Editing a nanobody against a bacterial DUF2442 protein

The starting design is a 116-residue nanobody that sits against short helices, a strand and nearby loops of its target, a bacterial DUF2442 domain-containing protein. All structures and effects on binding here are computed, not measured.

Target sequence: MNPRVKTVVAKDDHTLELQFESGEVGIYDFNPHLEFGIFQELKDLDYFRQARVENGTVAWPNEQDVCPDTLYEGSLKLANRDQS

Starting nanobody: QVQLVESGGGLVQPGGRLRLSCAASGFTLPPYIMQWYRQSPGTERELVAAIELVEGMTDYGDSVKGRFTISRDNAKTTVYLEMNSLKPEDTATYYCSAYAGLVQYWGRGTQVTVSS

Predicted starting complex, target first:
Amino acid sequence: MNPRVKTVVAKDDHTLELQFESGEVGIYDFNPHLEFGIFQELKDLDYFRQARVENGTVAWPNEQDVCPDTLYEGSLKLANRDQS
Amino acid sequence: QVQLVESGGGLVQPGGRLRLSCAASGFTLPPYIMQWYRQSPGTERELVAAIELVEGMTDYGDSVKGRFTISRDNAKTTVYLEMNSLKPEDTATYYCSAYAGLVQYWGRGTQVTVSS
């Protein structure tokens, strides 16, 4: 079972910065999702920035969510460090 | 090295069908979304179909819905585009694309020509 999302920061380039319950930090490129019908609303950066963690994954107010396994498997993992 | 290799293009009559394949290899990070795009000379590339490889969610461009189907093999290293009821308007170079990490990768394309 993949680690679940603990925190999310939506970025202006349509990427998500994710911290997982494992302590891993990942960057997820959401741009390819924007072509899927349910996610087209997320093209608006003001709306995209409303991303929040719900039930171990990322969700938006109008009931868009992403499979937590997709977020983990598709994110680029950064070094698991306490400082940069 | 990362490679996306398209195959299955060709010349077909209107109403015909083709199956395109895109074989992915050389990825250090597995792709999580793969796509088919198409482009005719003098136009912008147009998204035809997309598949999210972890759960298998799909979506299609409006002009191909109901006629084209994207799918993947069990190993998630090859995606297919089944093209039915082909029209002259479907004539284009078809490109495979994959997202892995923060990078979008492209194949070289395969030509589909729908003509009498």
């Amino acid at each position: 079972m993949n680690p679940r999302v603990k925190t999310v920061v939506a970025k202006d380039d349509h990427t998500l910065e994710l911290q997982f319950e494992s302590g891993e930090v990942g960057i997820y490129d959401f741009n390819p999702h924007l072509e899927f019908g349910i996610f087209q609303e997320l093209k608006d950066l003001d709306y995209f920035r409303q991303a929040r963690v719900e039930n171990g994954t990322v969700a938006w107010p109008n009931e868009q969510d992403v499979c937590p396994d997709t977020l983990y498997e598709g994110s680029l993992k950064l070094a698991n460090r306490d400082q940069s | 090295q990362v490679q996306l290799v398209e195959s299955g293009g060709g010349l077909v009559q209107p109403g015909g069908r083709l199956r395109l394949s895109c074989a992915a290899s050389g990825f250090t990070l597995p792709p999580y979304i793969m796509q088919w795009y198409r482009q005719s000379p003098g136009t912008e590339r147009e998204l035809v179909a997309a598949i999210e490889l972890v759960e298998g969610m799909t979506d299609y461009g409006d002009s191909v819905k109901g006629r084209f189907t994207i799918s993947r093999d069990n190993a998630k290293t090859t995606v297919y585009l089944e093209m039915n009821s082909l029209k002259p308007e479907d004539t284009a170079t078809y490109y495979c694309s994959a997202y892995a990490g923060l990078v979008q990768y492209w194949g070289r394309g395969t030509q589909v020509t729908v003509s009498s």

Numbering runs sequentially along each chain and follows no antibody scheme. In CDR1, binder Tyr32 rests against target Tyr28, Pro32 and Gly74, and binder Ile33 meets target Pro32 and His33. CDR2 covers target Phe36 and the area around Thr70, while CDR3 reaches target Pro32, Ile27 and Leu76. Below, edited residues always belong to the binder, and the residues they touch belong to the target.

The first candidate changes isoleucine 33 to arginine, alanine 50 to glycine, aspartate 59 to glutamate and leucine 102 to alanine. Ile33 touches Pro32 and His33, Ala50 and Asp59 lie against Phe36, Asp59 hydrogen bonds to the Gly37 backbone, and Leu102 covers Ile27 and Leu76. The combination is predicted to bind far worse, and no reliable pose emerges. Adding charge and trimming side chains at largely nonpolar contacts may be the cause, but no single edit can be blamed.

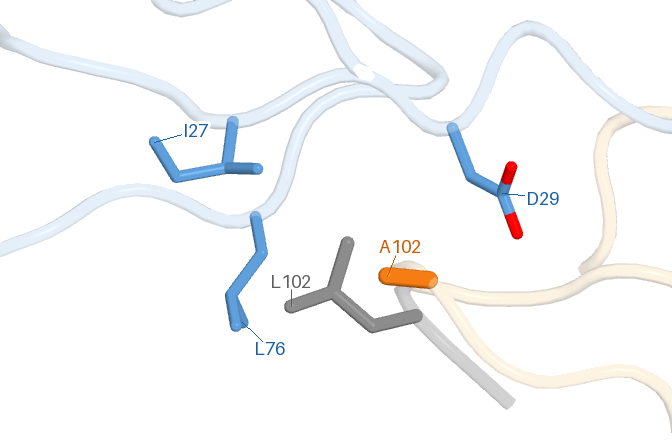
Leucine 102 (gray) to alanine (orange), overlaid on the earlier pose, with target Ile27, Asp29 and Leu76 in blue. Here and below, any dashes link polar atoms that lie close in one sampled model; the text counts only contacts that most of the models share.

Next is glutamate 52 to glutamine in CDR2, where the glutamate touches and hydrogen bonds to Thr70. This is expected to hurt, so the starting design remains the current lead. Gln52 leaves Thr70, hydrogen bonds to His33 and lies against His33 and Phe36. The carboxylate's bond to Thr70 seems to be worth more than these replacements.

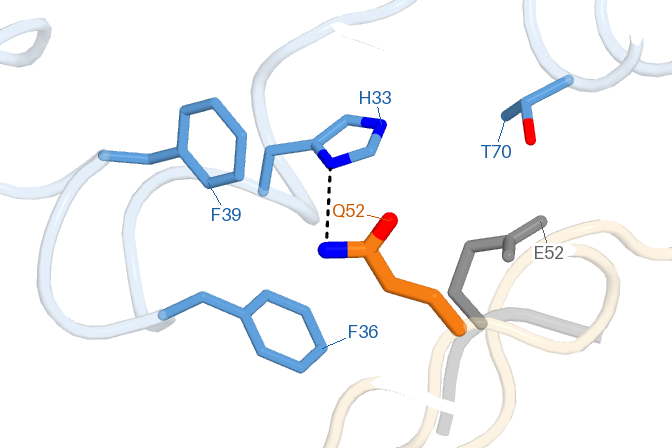
Glutamate 52 to glutamine, with target His33, Phe36, Phe39 and Thr70.

In CDR3, tyrosine 99 to tryptophan replaces a ring that rests on Pro32. The edit is predicted to improve binding and is carried forward. Trp99 keeps Pro32 and also reaches Asp29, probably because the larger indole covers more of the surface around the proline.

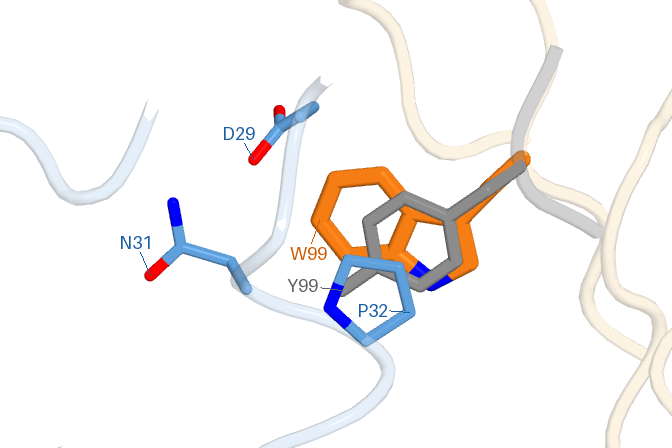
Tyrosine 99 to tryptophan, with target Asp29, Asn31 and Pro32.

The next candidate pairs aspartate 59 to serine with leucine 102 to threonine. In the current lead, Asp59 touches Phe36 and bonds to the Gly37 backbone, while Leu102 sits on Leu76. The pair is expected to make a weaker binder and is dropped. Ser59 keeps Phe36 but bonds to the Glu35 backbone instead, and Thr102 only grazes Ile27 and Asp29. Either the shifted bond or the lost hydrophobic contact could be responsible.

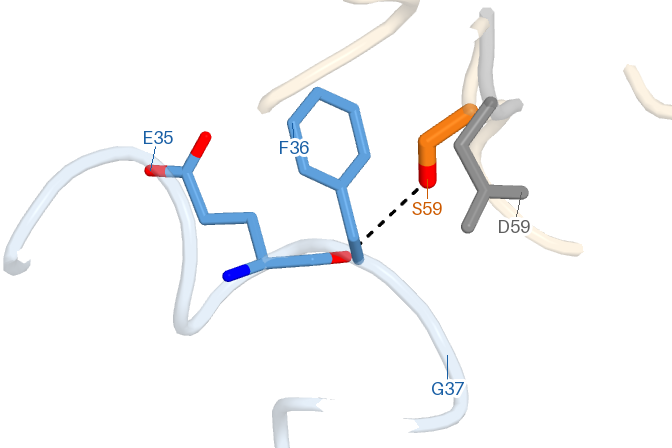
Aspartate 59 to serine, with target Glu35, Phe36 and Gly37.

Isoleucine 33 to tryptophan puts a large ring at the CDR1 contact with Pro32 and His33. It is predicted to impair binding severely. Trp33 keeps both partners and adds Phe36, so the contacts alone do not explain the result. The indole may be too bulky to fit comfortably here.

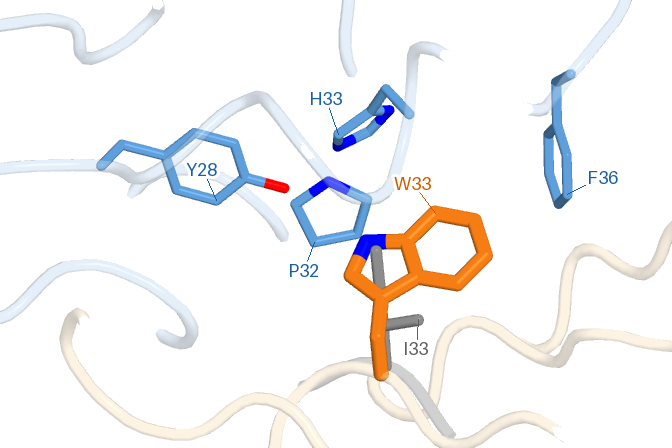
Isoleucine 33 to tryptophan, with target Tyr28, Pro32, His33 and Phe36.

Another candidate combines leucine 29 to valine, glutamate 52 to tyrosine, glutamate 55 to leucine and leucine 102 to methionine. Leu29 brushes Leu76, Leu102 rests on it, Glu52 bonds to Thr70, and Glu55 touches Cys67 near the similarly charged Asp69. This is expected to be a much weaker binder, and it cannot be placed with confidence. Losing the Glu52 carboxylate is one suspect, given the glutamine result.

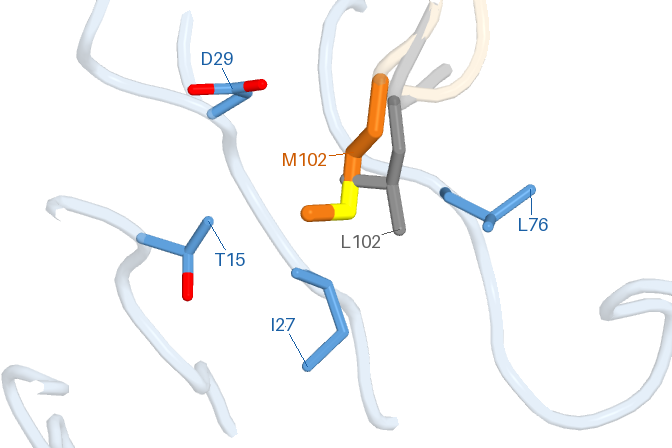
Leucine 102 to methionine, overlaid on the earlier pose, with target Thr15, Ile27, Asp29 and Leu76.

Within CDR1, proline 30 to arginine comes with isoleucine 33 to phenylalanine. Pro30 has no lasting target contact, and Ile33 meets Pro32 and His33. The candidate is predicted to bind better, and both edits join the current lead. Arg30 finds no stable partner either, while Phe33 keeps the isoleucine's partners. A phenyl ring plausibly fits against the proline and histidine rings without tryptophan's bulk, though Arg30 could contribute through loop shape or attraction to this acidic target.

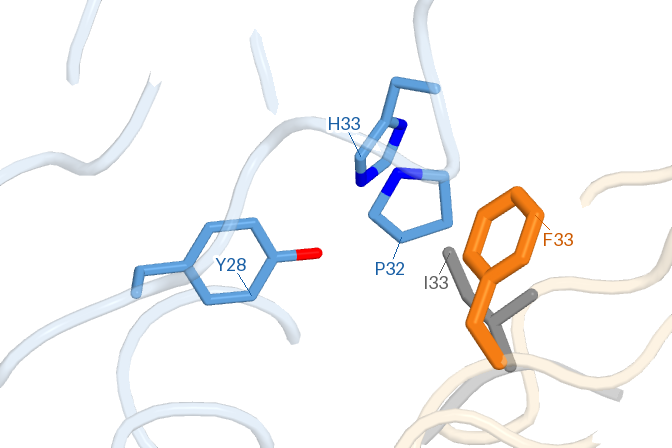
Isoleucine 33 to phenylalanine, with target Tyr28, Pro32 and His33.

Glutamine 104 to arginine changes a CDR3 residue that has no persistent partner on the target. It is expected to hurt badly, and the model gives no dependable pose. Direct contacts offer no explanation, although an effect on CDR3 conformation is possible.

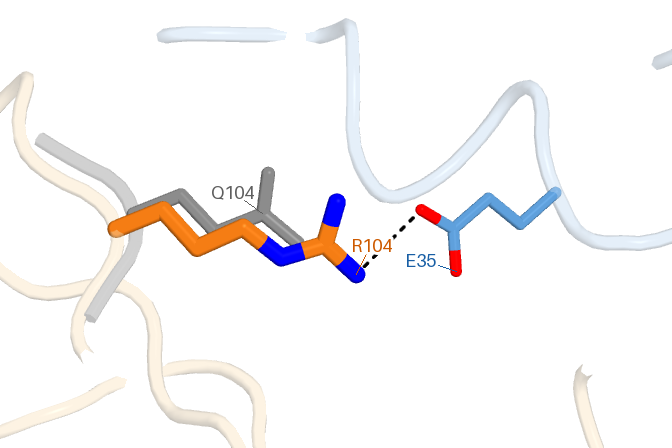
Glutamine 104 to arginine, with target Glu35.

Then come phenylalanine 33 to tyrosine, alanine 50 to glycine, glutamate 52 to alanine and glycine 101 to valine. Phe33 meets Pro32 and His33, Ala50 touches Phe36, Glu52 bonds to Thr70, and Gly101 skims Asp29 and Leu76. Together they are predicted to impair binding greatly, leaving the pose uncertain. Alanine cannot make the side-chain bond to Thr70, and the added hydroxyl or valine may crowd the interface, but these effects cannot be separated.

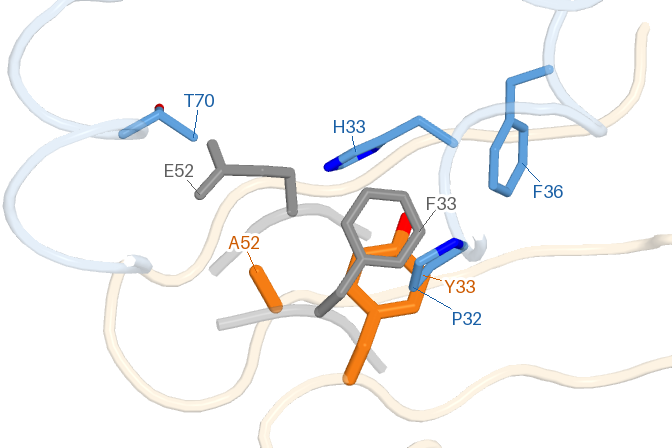
Phenylalanine 33 to tyrosine and glutamate 52 to alanine, with target Pro32, His33, Phe36 and Thr70.

The following candidate changes leucine 29 to valine, tyrosine 32 to arginine, phenylalanine 33 to valine and tryptophan 99 to aspartate. Leu29 lightly touches Leu76. The three aromatics all lie against Pro32 and its neighbors, with Tyr32 also bonding to the Asp29 backbone. Predicted binding is far worse, with no trustworthy placement. Replacing the rings around the proline with charged or small side chains probably dismantles the center of the interface.

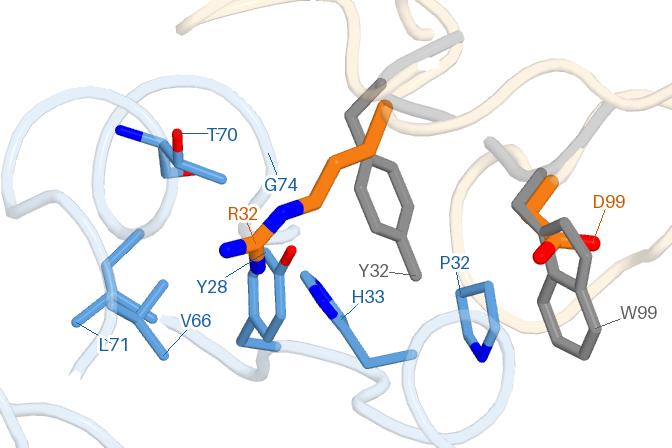
Tyrosine 32 to arginine and tryptophan 99 to aspartate, overlaid on the earlier pose, with target residues including Tyr28, Pro32, His33 and Gly74.

Valine 54 to isoleucine lengthens a CDR2 side chain lying on the helical residues Asp69, Thr70 and Glu73. Binding is predicted to be essentially unchanged, and the current lead keeps valine. Ile54 touches the same residues, so the extra carbon apparently adds little.

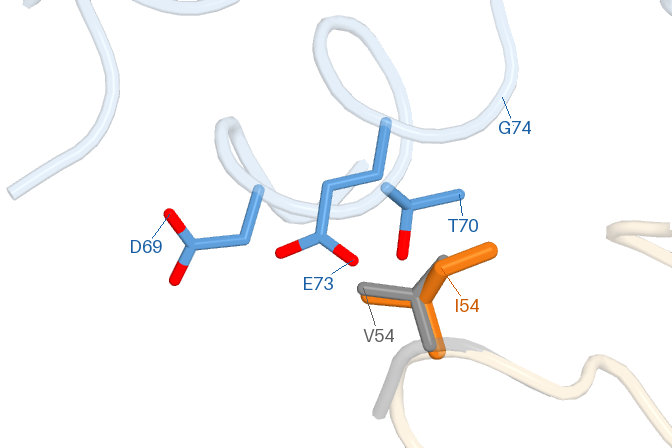
Valine 54 to isoleucine, with target Asp69, Thr70, Glu73 and Gly74.

Tryptophan 99 to valine replaces the ring that now spans Asp29, Asn31 and Pro32. The result is expected to be a far weaker binder. Val99 reaches only Pro32, binder Tyr32 loses its own contact with that proline, and binder Glu55 is no longer near Asp69. This suggests that the indole both covers surface and helps seat the other loops.

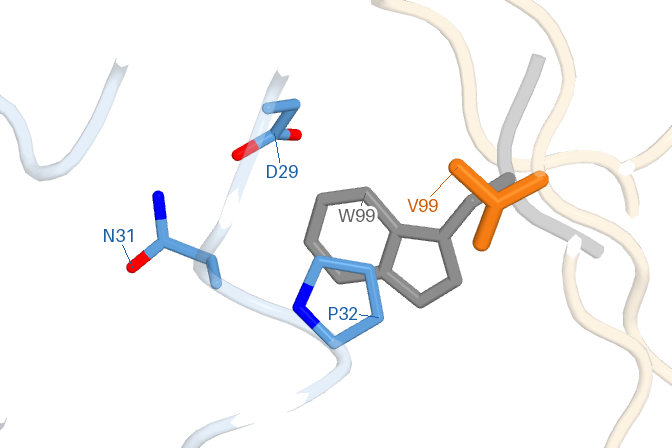
Tryptophan 99 to valine, with target Asp29, Asn31 and Pro32.

The next set is alanine 50 to glutamine, valine 54 to isoleucine, glutamate 55 to serine and valine 103 to serine. Ala50 touches Phe36, Val54 lies on the Thr70 helix, Glu55 meets Cys67 close to Asp69, and Val103 has no regular partner. The set is predicted to improve binding, and all four edits are kept. Each new residue keeps its predecessor's packing, with Ser103 still free, while binder Glu52 gains His33 and binder Asp59 loses its bond to Gly37. Relief of the repulsion between Glu55 and Asp69 is a plausible reason, but that edit is not tested alone.

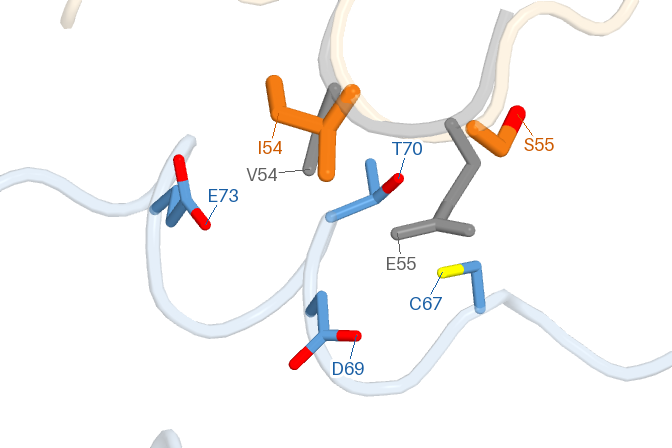
Valine 54 to isoleucine and glutamate 55 to serine, with target Cys67, Asp69, Thr70 and Glu73.

Aspartate 59 to asparagine is paired with leucine 102 to phenylalanine. Asp59 now touches only Phe36, and Leu102 covers Ile27 and Leu76. This candidate is predicted to bind worse. Both new residues keep those partners, but binder Glu52 loses His33, which may reflect a small shift in how the nanobody sits.

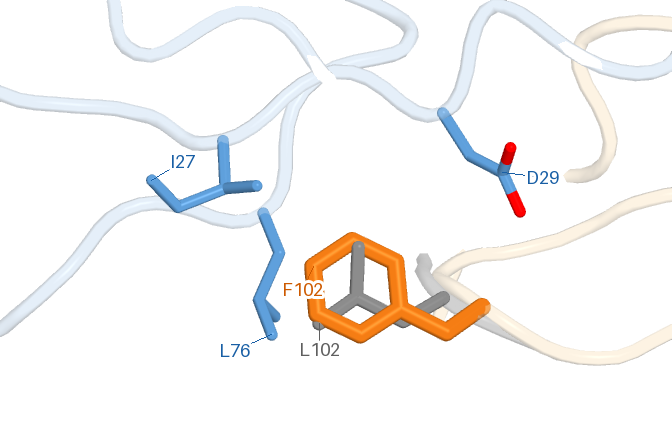
Leucine 102 to phenylalanine, with target Ile27, Asp29 and Leu76.

Phenylalanine 33 to isoleucine and leucine 102 to tyrosine alter the contacts with Pro32 and His33, and with Ile27 and Leu76, respectively. The pair is expected to hurt a great deal. Ile33 keeps its partners, whereas Tyr102 trades Leu76 for Thr15. Binder Gln50 gains a bond to the Pro32 backbone, and binder Glu52 no longer packs against Thr70. A smaller residue at 33 and a larger, more polar one at 102 may both contribute.

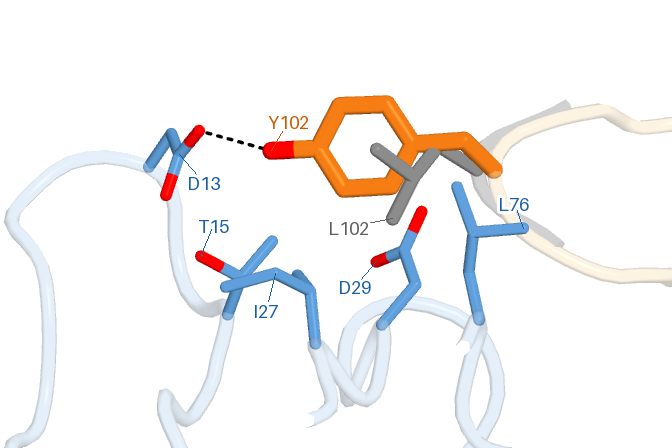
Leucine 102 to tyrosine, with target Asp13, Thr15, Ile27, Asp29 and Leu76.

Another candidate brings tyrosine 32 to histidine, glutamine 50 to alanine, isoleucine 54 to alanine and tryptophan 99 to tyrosine. Tyr32 and Trp99 flank Pro32, Gln50 touches Phe36, and Ile54 covers Asp69, Thr70 and Glu73. It is predicted to bind much worse. His32 keeps the Asp29 backbone bond but loses Pro32, Ala50 stays on Phe36, Ala54 hardly reaches the helix, and Tyr99 holds only Pro32. New contacts elsewhere with Phe36 and His33 apparently cannot make up for the smaller side chains.

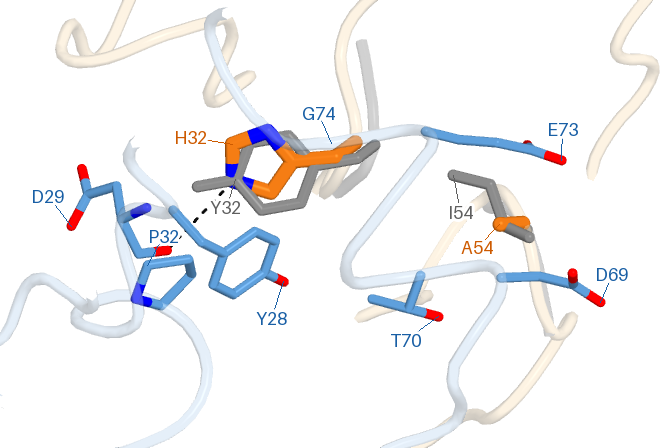
Tyrosine 32 to histidine and isoleucine 54 to alanine, with target residues including Tyr28, Asp29, Pro32, Asp69, Thr70 and Glu73.

Leucine 102 to phenylalanine is also tried alone, at the contact with Ile27 and Leu76. It is predicted to impair binding. Phe102 keeps both and adds Asp29, but binder Trp99 loses Asp29 and binder Glu52 loses its packing against Thr70. The ring seems to gain its place at the expense of other contacts.

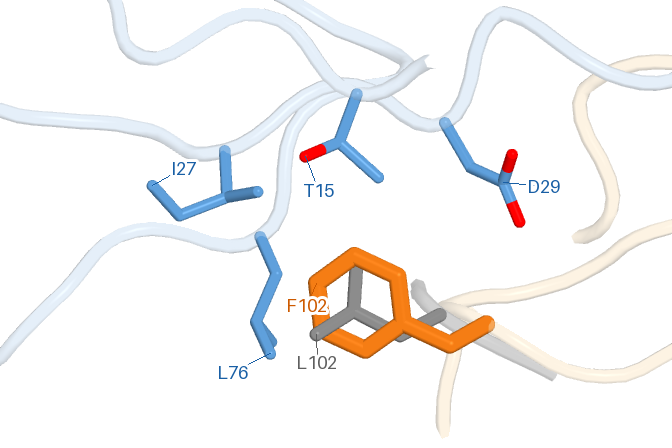
Leucine 102 to phenylalanine, with target Thr15, Ile27, Asp29 and Leu76.

Tyrosine 32 to isoleucine changes the residue that lies against Tyr28, Pro32 and Gly74 and bonds to the Asp29 backbone. This is expected to give a much weaker binder. Ile32 retains only Gly74, and binder Glu52 loses His33. A short aliphatic side chain probably lacks both the reach and the polar group that this site favors.

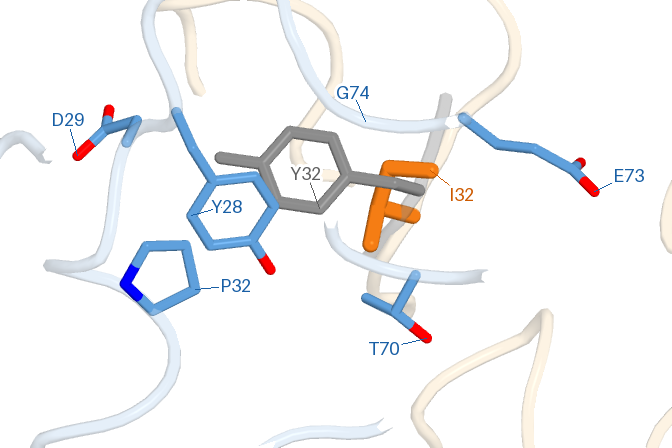
Tyrosine 32 to isoleucine, with target residues including Tyr28, Asp29, Pro32 and Gly74.

The best design overall carries Arg30, Phe33, Gln50, Ile54, Ser55, Trp99 and Ser103. It is predicted to bind far better than the start, and its interface is modelled with confidence.

Final nanobody: QVQLVESGGGLVQPGGRLRLSCAASGFTLRPYFMQWYRQSPGTERELVAQIELISGMTDYGDSVKGRFTISRDNAKTTVYLEMNSLKPEDTATYYCSAWAGLSQYWGRGTQVTVSS

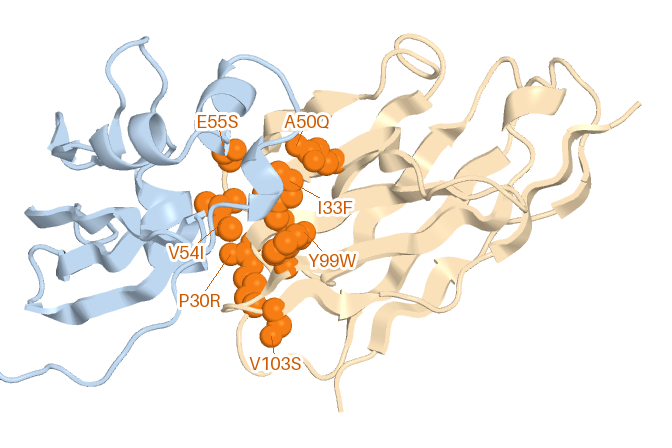
The final complex, with the target pale blue, the binder pale orange and the side chains that differ from the start as orange spheres.

Against this target, the predictions favor a cluster of aromatic rings around target Pro32. Binder Tyr32 supplies a ring and a hydrogen bond to the target backbone, and binder Trp99 supplies broad coverage, both supported by single edits. Phenylalanine looks best at binder position 33, though that evidence comes from paired edits. Around this center, they favor glutamate at 52 to bond with target Thr70, and leucine at 102 against target Ile27 and Leu76. More tentatively, they favor valine or isoleucine at 54 and a small neutral residue at 55, near target Asp69.

The binder edits they disfavor are aliphatic replacements at 32 or 99, tryptophan at 33, aromatic rings at 102, loss of the carboxylate at 52 and arginine at 104.